# A nanobody at the strands and loops of a Bacteroidales lipopolysaccharide-assembly protein

The starting design was a nanobody (VHH) modelled against a lipopolysaccharide-assembly protein from Bacteroidales, where it lay across several strands and an adjoining basic loop. All structures described here, and every gain, loss or lack of change, were computed rather than measured.

Target sequence: MHPAKLITALFCLLLTTACTVSYTFTGTSINYDIIKSIQIDKVNNRAPYGWAPMEAMFNNKLQDKYANQTKLKLVKRKGDLHIAGEITAYDQYNKGISSDGYSSQVQLKMTVNIRFENFPKNQQWERQFTATTQYNSTQQLSSVQETLVNEMIDDLTDQIFNATVSDW

Starting binder sequence: EVQLVESGGGVVQPGGSLRLSCAASGFTIDSHTMSWVRQAPGKGPEWVSSIREGTPYVLYADSVKGRFTISRDNSKNTLYLQMNSLRPEDTALYYCAKEEFPSMRKYDYSSQGTLVTVSS

The predicted pose of the binder on its target:
């Protein structure tokens, strides 16, 4: 009983992999029959007056996204998919006076430029992605900066992930 | 020293064909992603085509897809661009580039390029 059911289950699994053209794993549209690897170059921070930890936080989250949510092997060269880019802006803007009549909301904005290449599909693009968050000017940026930057990085890496492996 | 020497440009009528060559020295052309880039008069650089290091994988800009063919001959360390069905908007200075990490937008422009003029 057990050996026959195991063989039948294995056979069905093999059949499903043989019949796929564009199937998803973990919520992606990747055809793993032809796309097996991704190369993610280090994304350098080119923003004026950038915050020093931001570059490492962005790169770690970006790589972790693909490592944890796809079957793609992360490679340093010759990836079937290739991501490169730069962090181009990290800006602050005052948004208005808070209800206390003295403080304001400060908007943080982080901008990255991403180049994507899908060699098996002969596809490429270059796109700008932005994320924003806010804090009250009565808070010191240094006390909230890591949390706020991490929120923007989560948003940016989600946008990039969807544009590269979900938006086919 | 890395050197790239383009040739094969000229004046052709619309619908004509040209084959561009890029002779490389100082590195093995197969060990890098190689690109063709063009710059029309008064315009910024425009990426045209790339060939992936160590693979037959190629990429084309939408504006040239189906008309241009990139190739490389490793025995001659030479990159080619076969351009068919040429249009006036293909008029530009064409140069080849070795792609450098981490920036895909940074090209080595040490070469002079080869001029392609498509006019009736």
């Amino acid at each position: 009983m057990h050996p026959a059911k195991l063989i039948t289950a294995l056979f069905c699994l093999l059949l499903t992999t043989a019949c796929t053209v564009s199937y998803t794993f973990t919520g992606t549209s990747i055809n793993y029959d032809i796309i097996k690897s991704i190369q993610i170059d280090k994304v350098n921070n080119r923003a004026p007056y950038g915050w020093a930890p931001m570059e490492a936080m962005f790169n770690n989250k970006l790589q972790d996204k693909y490592a944890n949510q796809t079957k793609l092997k992360l490679v340093k060269r010759k990836g079937d998919l290739h991501i490169a880019g730069e962090i181009t802006a990290y800006d602050q803007y005052n948004k208005g006076i808070s209800s206390d009549g003295y403080s304001s909301q400060v908007q943080l904005k982080m901008t990255v430029n991403i180049r994507f290449e899908n060699f098996p599909k002969n596809q490429q693009w270059e796109r700008q992605f932005t994320a924003t968050t806010q804090y009250n000017s009565t808070q010191q940026l240094s006390s909230v900066q890591e949390t706020l930057v991490n929120e923007m990085i989560d948003d940016l890496t989600d946008q990039i992930f969807n544009a590269t492996v979900s938006d086919w | 020293e890395v050197q790239l020497v383009e040739s094969g440009g000229g004046v052709v009528q619309p619908g004509g064909s040209l084959r561009l060559s890029c002779a490389a020295s100082g590195f093995t052309i197969d060990s890098h992603t190689m690109s063709w880039v063009r710059q029309a008069p008064g315009k910024g650089p425009e990426w045209v085509s790339s060939i992936r290091e160590g693979t037959p994988y190629v990429l084309y800009a939408d504006s040239v897809k189906g008309r241009f063919t990139i190739s490389r001959d490793n025995s001659k360390n030479t990159l080619y661009l076969q351009m068919n069905s040429l249009r006036p908007e293909d008029t530009a200075l064409y140069y080849c580039a070795k792609e450098e990490f981490p920036s895909m937008r940074k090209y080595d422009y040490s070469s002079q390029g080869t001029l392609v003029t498509v006019s009736s």

Residues are numbered sequentially along each chain, without an antibody numbering scheme. At the basic loop, binder E53 formed a salt bridge with target R77 and rested against K78, while the backbone of binder S31 hydrogen-bonded to R77. Binder R52 lay against target K78 and F119 and made hydrogen bonds to Q39 and the backbone of G79.

Nearby, binder Y57 covered target F119 and P120, and binder L59 sat among target E117, F119, N122 and Q123. The backbone of binder Y60 hydrogen-bonded to target N122, and binder W47 met target Q124. From the binder's CDR3 loop, F101 touched target D41, and E99 lay close to another acid, target E117.

## The basic loop and its surroundings

The first variant, E to D at position 53, was computed to be neutral. The binder's aspartate, although a methylene shorter, retained the salt bridge to target R77 and the contact with K78, which suggested that either acid could serve. Elsewhere, binder M104 reached target E126, and binder K106 approached the similarly charged target R46. The starting design remained the running best.

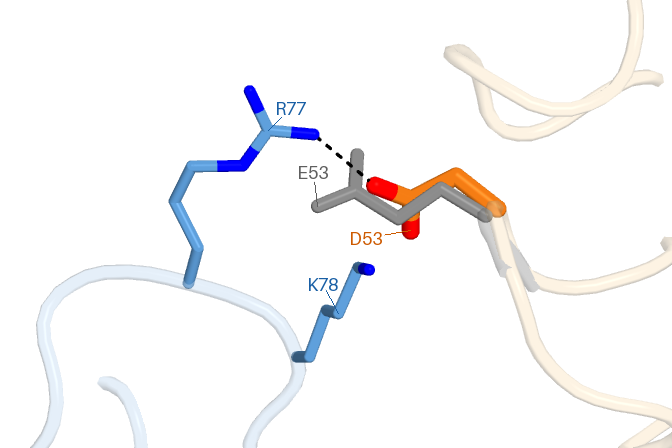
E to D at position 53, with the old side chain in gray, the new one in orange and target R77 and K78 in blue. In every panel, a dashed line is a polar contact in that particular model; the text counts only contacts that most of the models share.

Combining V to T at position 58 with L to V at position 59 was computed to be strongly unfavorable. Binder V58 had only grazed target F119 and N122, whereas L59 had fitted against E117, F119, N122 and Q123. The variant could not be placed reliably on the target. Shortening the leucine may have left that patch poorly filled, but the two replacements were not separated.

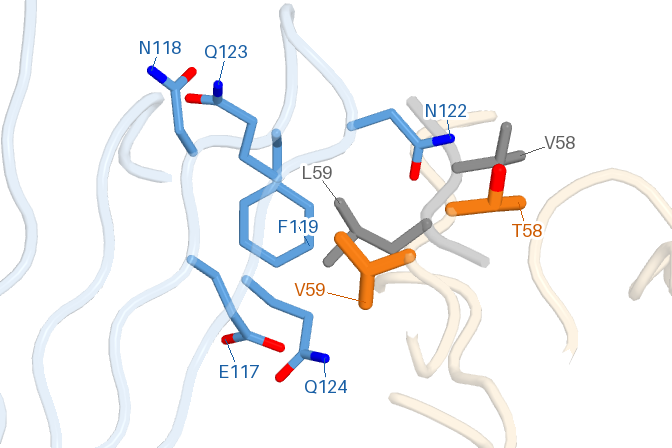
V to T at position 58 and L to V at position 59, near target E117, F119, N122 and Q123.

R to T at position 105 was computed to be unfavorable. Binder R105 had held no consistent contact with the target, and the threonine variant had no dependable binding geometry. The replacement removed a positive charge from CDR3, but the starting contacts did not explain the decline.

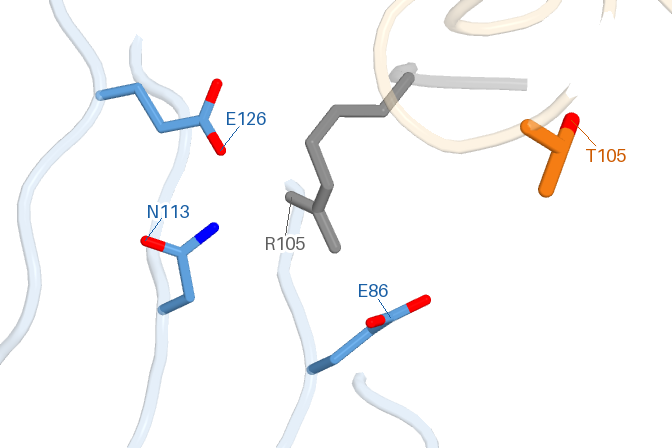
R to T at position 105, with the variant overlaid on the earlier pose near target E86, N113 and E126.

An unfavorable effect was computed for E to Q at position 53 together with P to K at position 102. Binder E53 had paired with target R77, and binder P102 had brushed target D41, K42, N44 and A84; the new arrangement was uncertain. Glutamine cannot form that salt bridge, and lysine exchanges proline's rigid ring for a flexible, charged chain, so either replacement could have contributed.

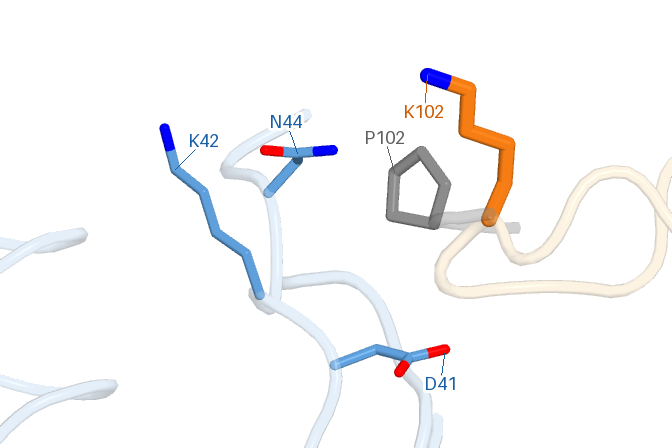
P to K at position 102, beside target D41, K42 and N44.

Pairing E to D at position 53 with P to K at position 56 was computed to be unfavorable. Binder P56 had made no lasting target contact, and no trustworthy pose emerged for the variant. Because aspartate alone had been tolerated, suspicion fell on the lysine or on the combination. Losing proline may have loosened the binder's CDR2 loop, or a positive charge may have been unwelcome near target R77 and K78.

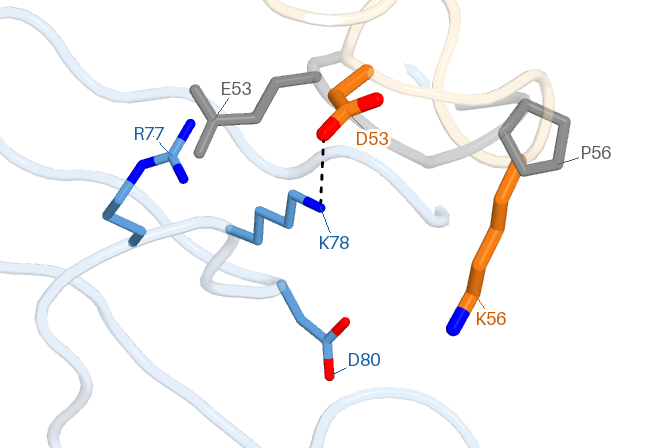
E to D at position 53 and P to K at position 56, with target R77, K78 and D80.

## The F119 patch and the neighboring strands

V to N at position 58 was computed to be favorable, and this variant became the running best. Like valine, the asparagine only skimmed target F119 and N122, so its direct contacts offered little explanation. The differences lay elsewhere: binder T55, F101 and M104 gained contacts with target F119, A84 and E126, respectively. Binder R52 lost its hydrogen bond to target Q39, and binder E99 no longer sat close to target E117. The polar side chain may have acted indirectly, through the way the binder settled.

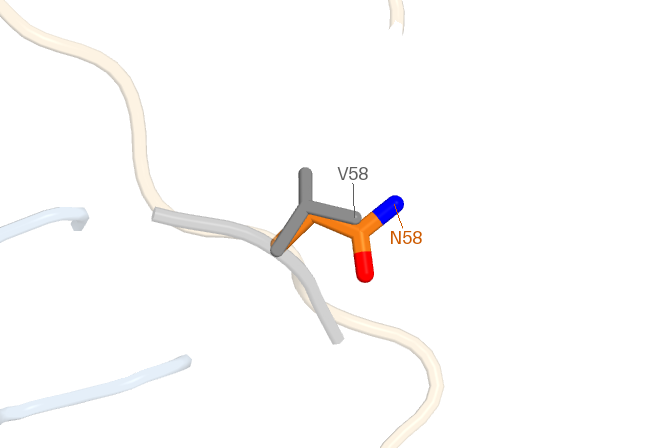
V to N at position 58, with no target residue near enough to be drawn.

With N58 carried forward, F to P at position 101 was computed to be unfavorable. The binder's aromatic ring had rested on target H82, A84 and R115, whereas proline found no steady partner. Binder M104 gained contacts with target H82 and I83 but left E126, and binder E53 lost its packing against target K78. Binder E99 gave up a salt bridge to target R115 and again approached E117. The methionine apparently did not make up for the missing ring and the poorer charge pairing.

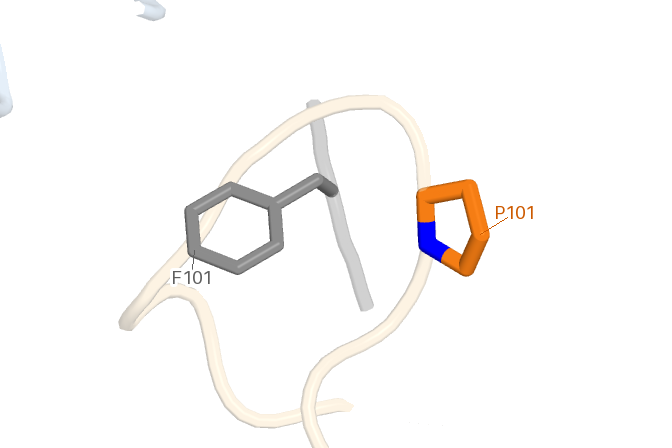
F to P at position 101, with the old binder overlaid on the new pose and no target residue near enough to be drawn.

A strongly unfavorable result was computed for L to R at position 59. Binder L59 had nestled against target E117, F119 and N122, and with arginine the complex could not be modelled with confidence. Although E117 offered a possible charge partner, the site seemed to depend more on a compact nonpolar side chain.

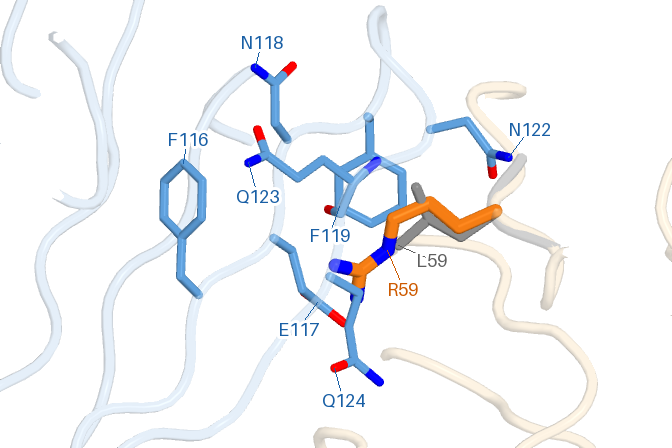
L to R at position 59, with the variant overlaid on the earlier pose near target E117, F119, N122 and Q124.

P to G at position 102 was computed to make little difference, and the running best stayed as it was. Binder P102 had lightly touched target D41, K42, N44 and A84 through E86; glycine brushed only D41, and the binder shifted. Binder K65 met target N122, and binder M104 exchanged target E126 for H82. Meanwhile, binder F101 lost target A84, and binder E99 traded its salt bridge with target R115 for proximity to E117. These gains and losses may have roughly cancelled.

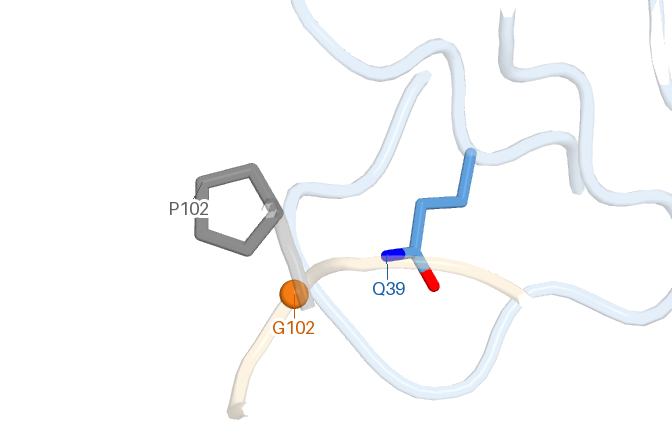
P to G at position 102, with the old binder overlaid on the new pose near target Q39.

## The surface around Q39 and H82

R to W at position 52 was computed to be highly unfavorable. Binder R52 had hydrogen-bonded to the backbone of target K78 and G79 while lying against K78 and F119. The tryptophan variant yielded no credible placement. Its broad, rigid ring probably fitted poorly between the loop and F119, and could not readily reproduce the hydrogen bonding of a flexible polar chain.

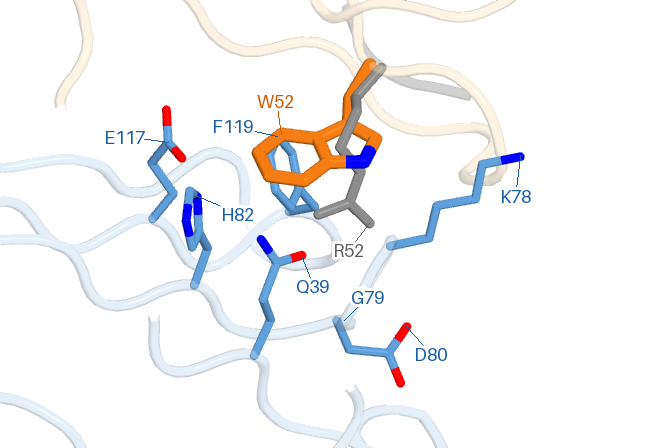
R to W at position 52, among target Q39, K78, G79, H82 and F119.

Together, F to P at position 101 and P to G at position 102 were computed to be favorable, and both joined N58 in the running best. The binder shifted: P101 lightly touched target R77, away from the former phenylalanine site on H82, A84 and R115, and the backbone of binder G102 hydrogen-bonded to target Q39 in place of proline's glancing contacts. Binder M104 gained target H82, binder L59 reached target Q123, and binder K65 bonded to the backbone of target N122. Contacts from binder T55, E99 and M104 to target F119, R115 and E126, respectively, were lost.

Taken singly, one replacement had been unfavorable and the other neutral, so the benefit belonged to the pair. Glycine's backbone freedom may have allowed the proline-containing loop to turn toward Q39 while methionine covered the vacated strand surface.

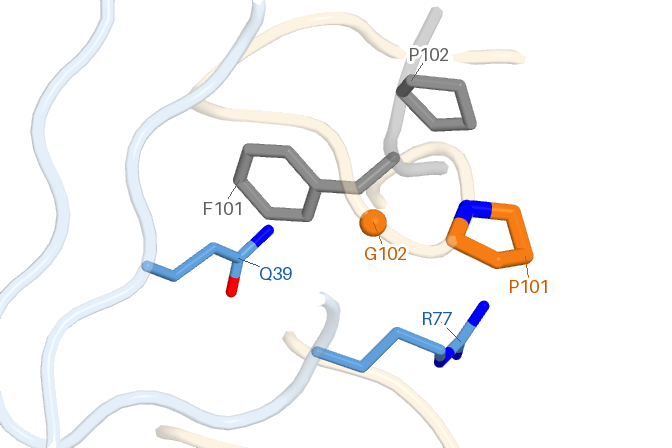
F to P at position 101 and P to G at position 102, with the old binder overlaid on the new pose near target Q39 and R77.

For M to N at position 104, the computed effect was strongly unfavorable. Binder M104 had stretched across target H82, I83, A84, R115 and E117, and the asparagine variant could not be positioned reliably. Methionine can mold itself against rings and the carbon stems of charged residues. A shorter, polar amide probably could not cover the same surface.

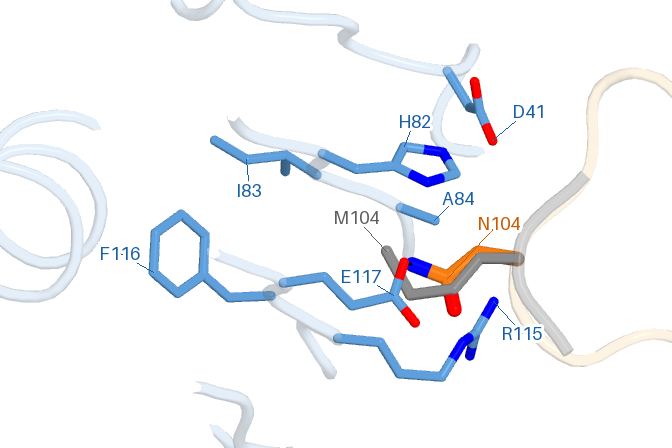
M to N at position 104, facing target H82, I83, A84, R115 and E117.

## Along F119 and the loop backbone

L to Y at position 59 was computed to be very unfavorable. Binder L59 had been seated against target E117, F119, N122 and Q123, while tyrosine left the pose unresolved. Its ring may have been too bulky. Alongside the arginine variant and, less directly, the double replacement containing valine, this suggested a site closely matched to leucine's size and shape.

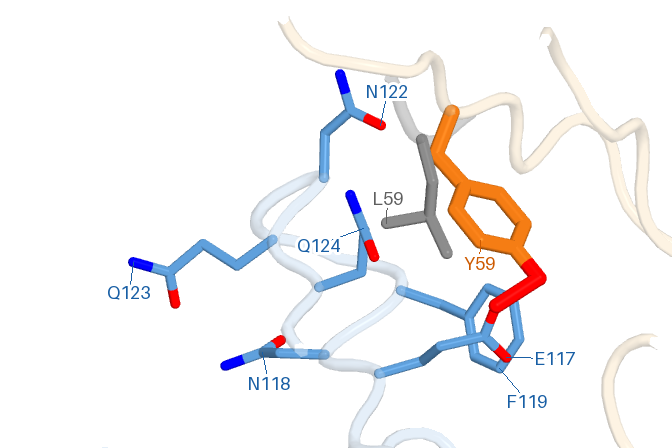
L to Y at position 59, beside target E117, F119, N122 and Q123.

The variant with G to R at position 102 was computed to be unfavorable. The backbone hydrogen bond from binder G102 to target Q39 gave way to a bond from arginine to the backbone of target K76. That exchange may have been a poor one because it reduced the loop's conformational freedom and brought positive charge toward an already basic region.

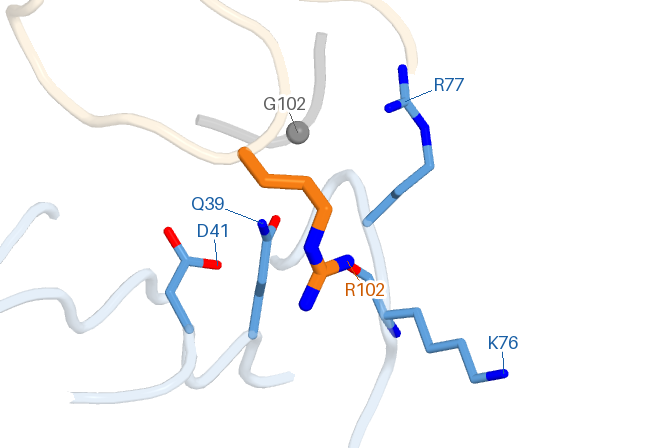
G to R at position 102, with target Q39, D41, K76 and R77.

R to Q at position 52 was computed to be favorable and was kept in the running best. Glutamine preserved the hydrogen bond to the backbone of target G79 and the contact with F119, while giving up arginine's contacts with K78. Target R77 gained hydrogen bonds with binder H32 and the backbone of binder S31, along with packing from binder E53. A smaller, neutral donor plausibly let the binder approach the basic loop with less repulsion.

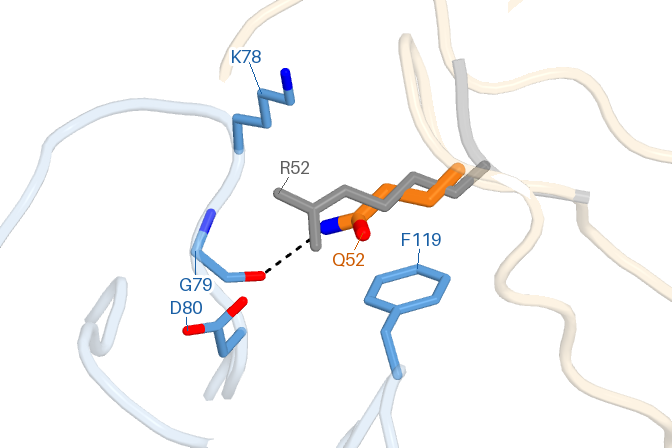
R to Q at position 52, near target K78, G79, D80 and F119.

## The interface as a whole

The best design overall carried Q52, N58, P101 and G102. It was computed to be far more favorable than the start, and its interface was predicted with confidence.

Final binder sequence: EVQLVESGGGVVQPGGSLRLSCAASGFTIDSHTMSWVRQAPGKGPEWVSSIQEGTPYNLYADSVKGRFTISRDNSKNTLYLQMNSLRPEDTALYYCAKEEPGSMRKYDYSSQGTLVTVSS

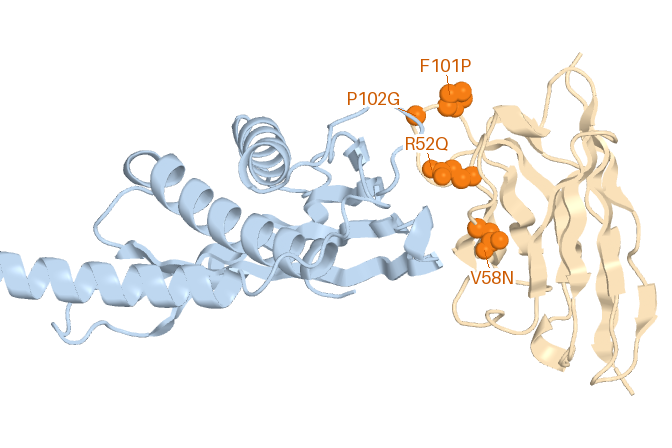
The whole final complex, with the target in pale blue, the binder in pale orange and side chains that differ from the start as orange spheres.

At the target's basic loop, the predictions favored an acid at binder position 53 to pair with target R77, and a slender, neutral hydrogen-bond donor at position 52 to reach target G79. Around target F119, they favored leucine at position 59, accompanied by binder Y57. Polar contacts bordered this patch in the final model, with binder N58 and K65 bonding to target N122 and the backbone of binder Y60 to target Q124.

In CDR3, the predictions favored P101 and G102 as a pair, with a long, flexible nonpolar side chain at position 104 over target H82 through A84. They also favored retaining binder R105, which in the final model formed a salt bridge with target E117 and a hydrogen bond with Q124. The choices to avoid, on these predictions, were a bulky ring at position 52, a charged or aromatic residue at 59, a short polar residue at 104, and proline at 101 without glycine after it.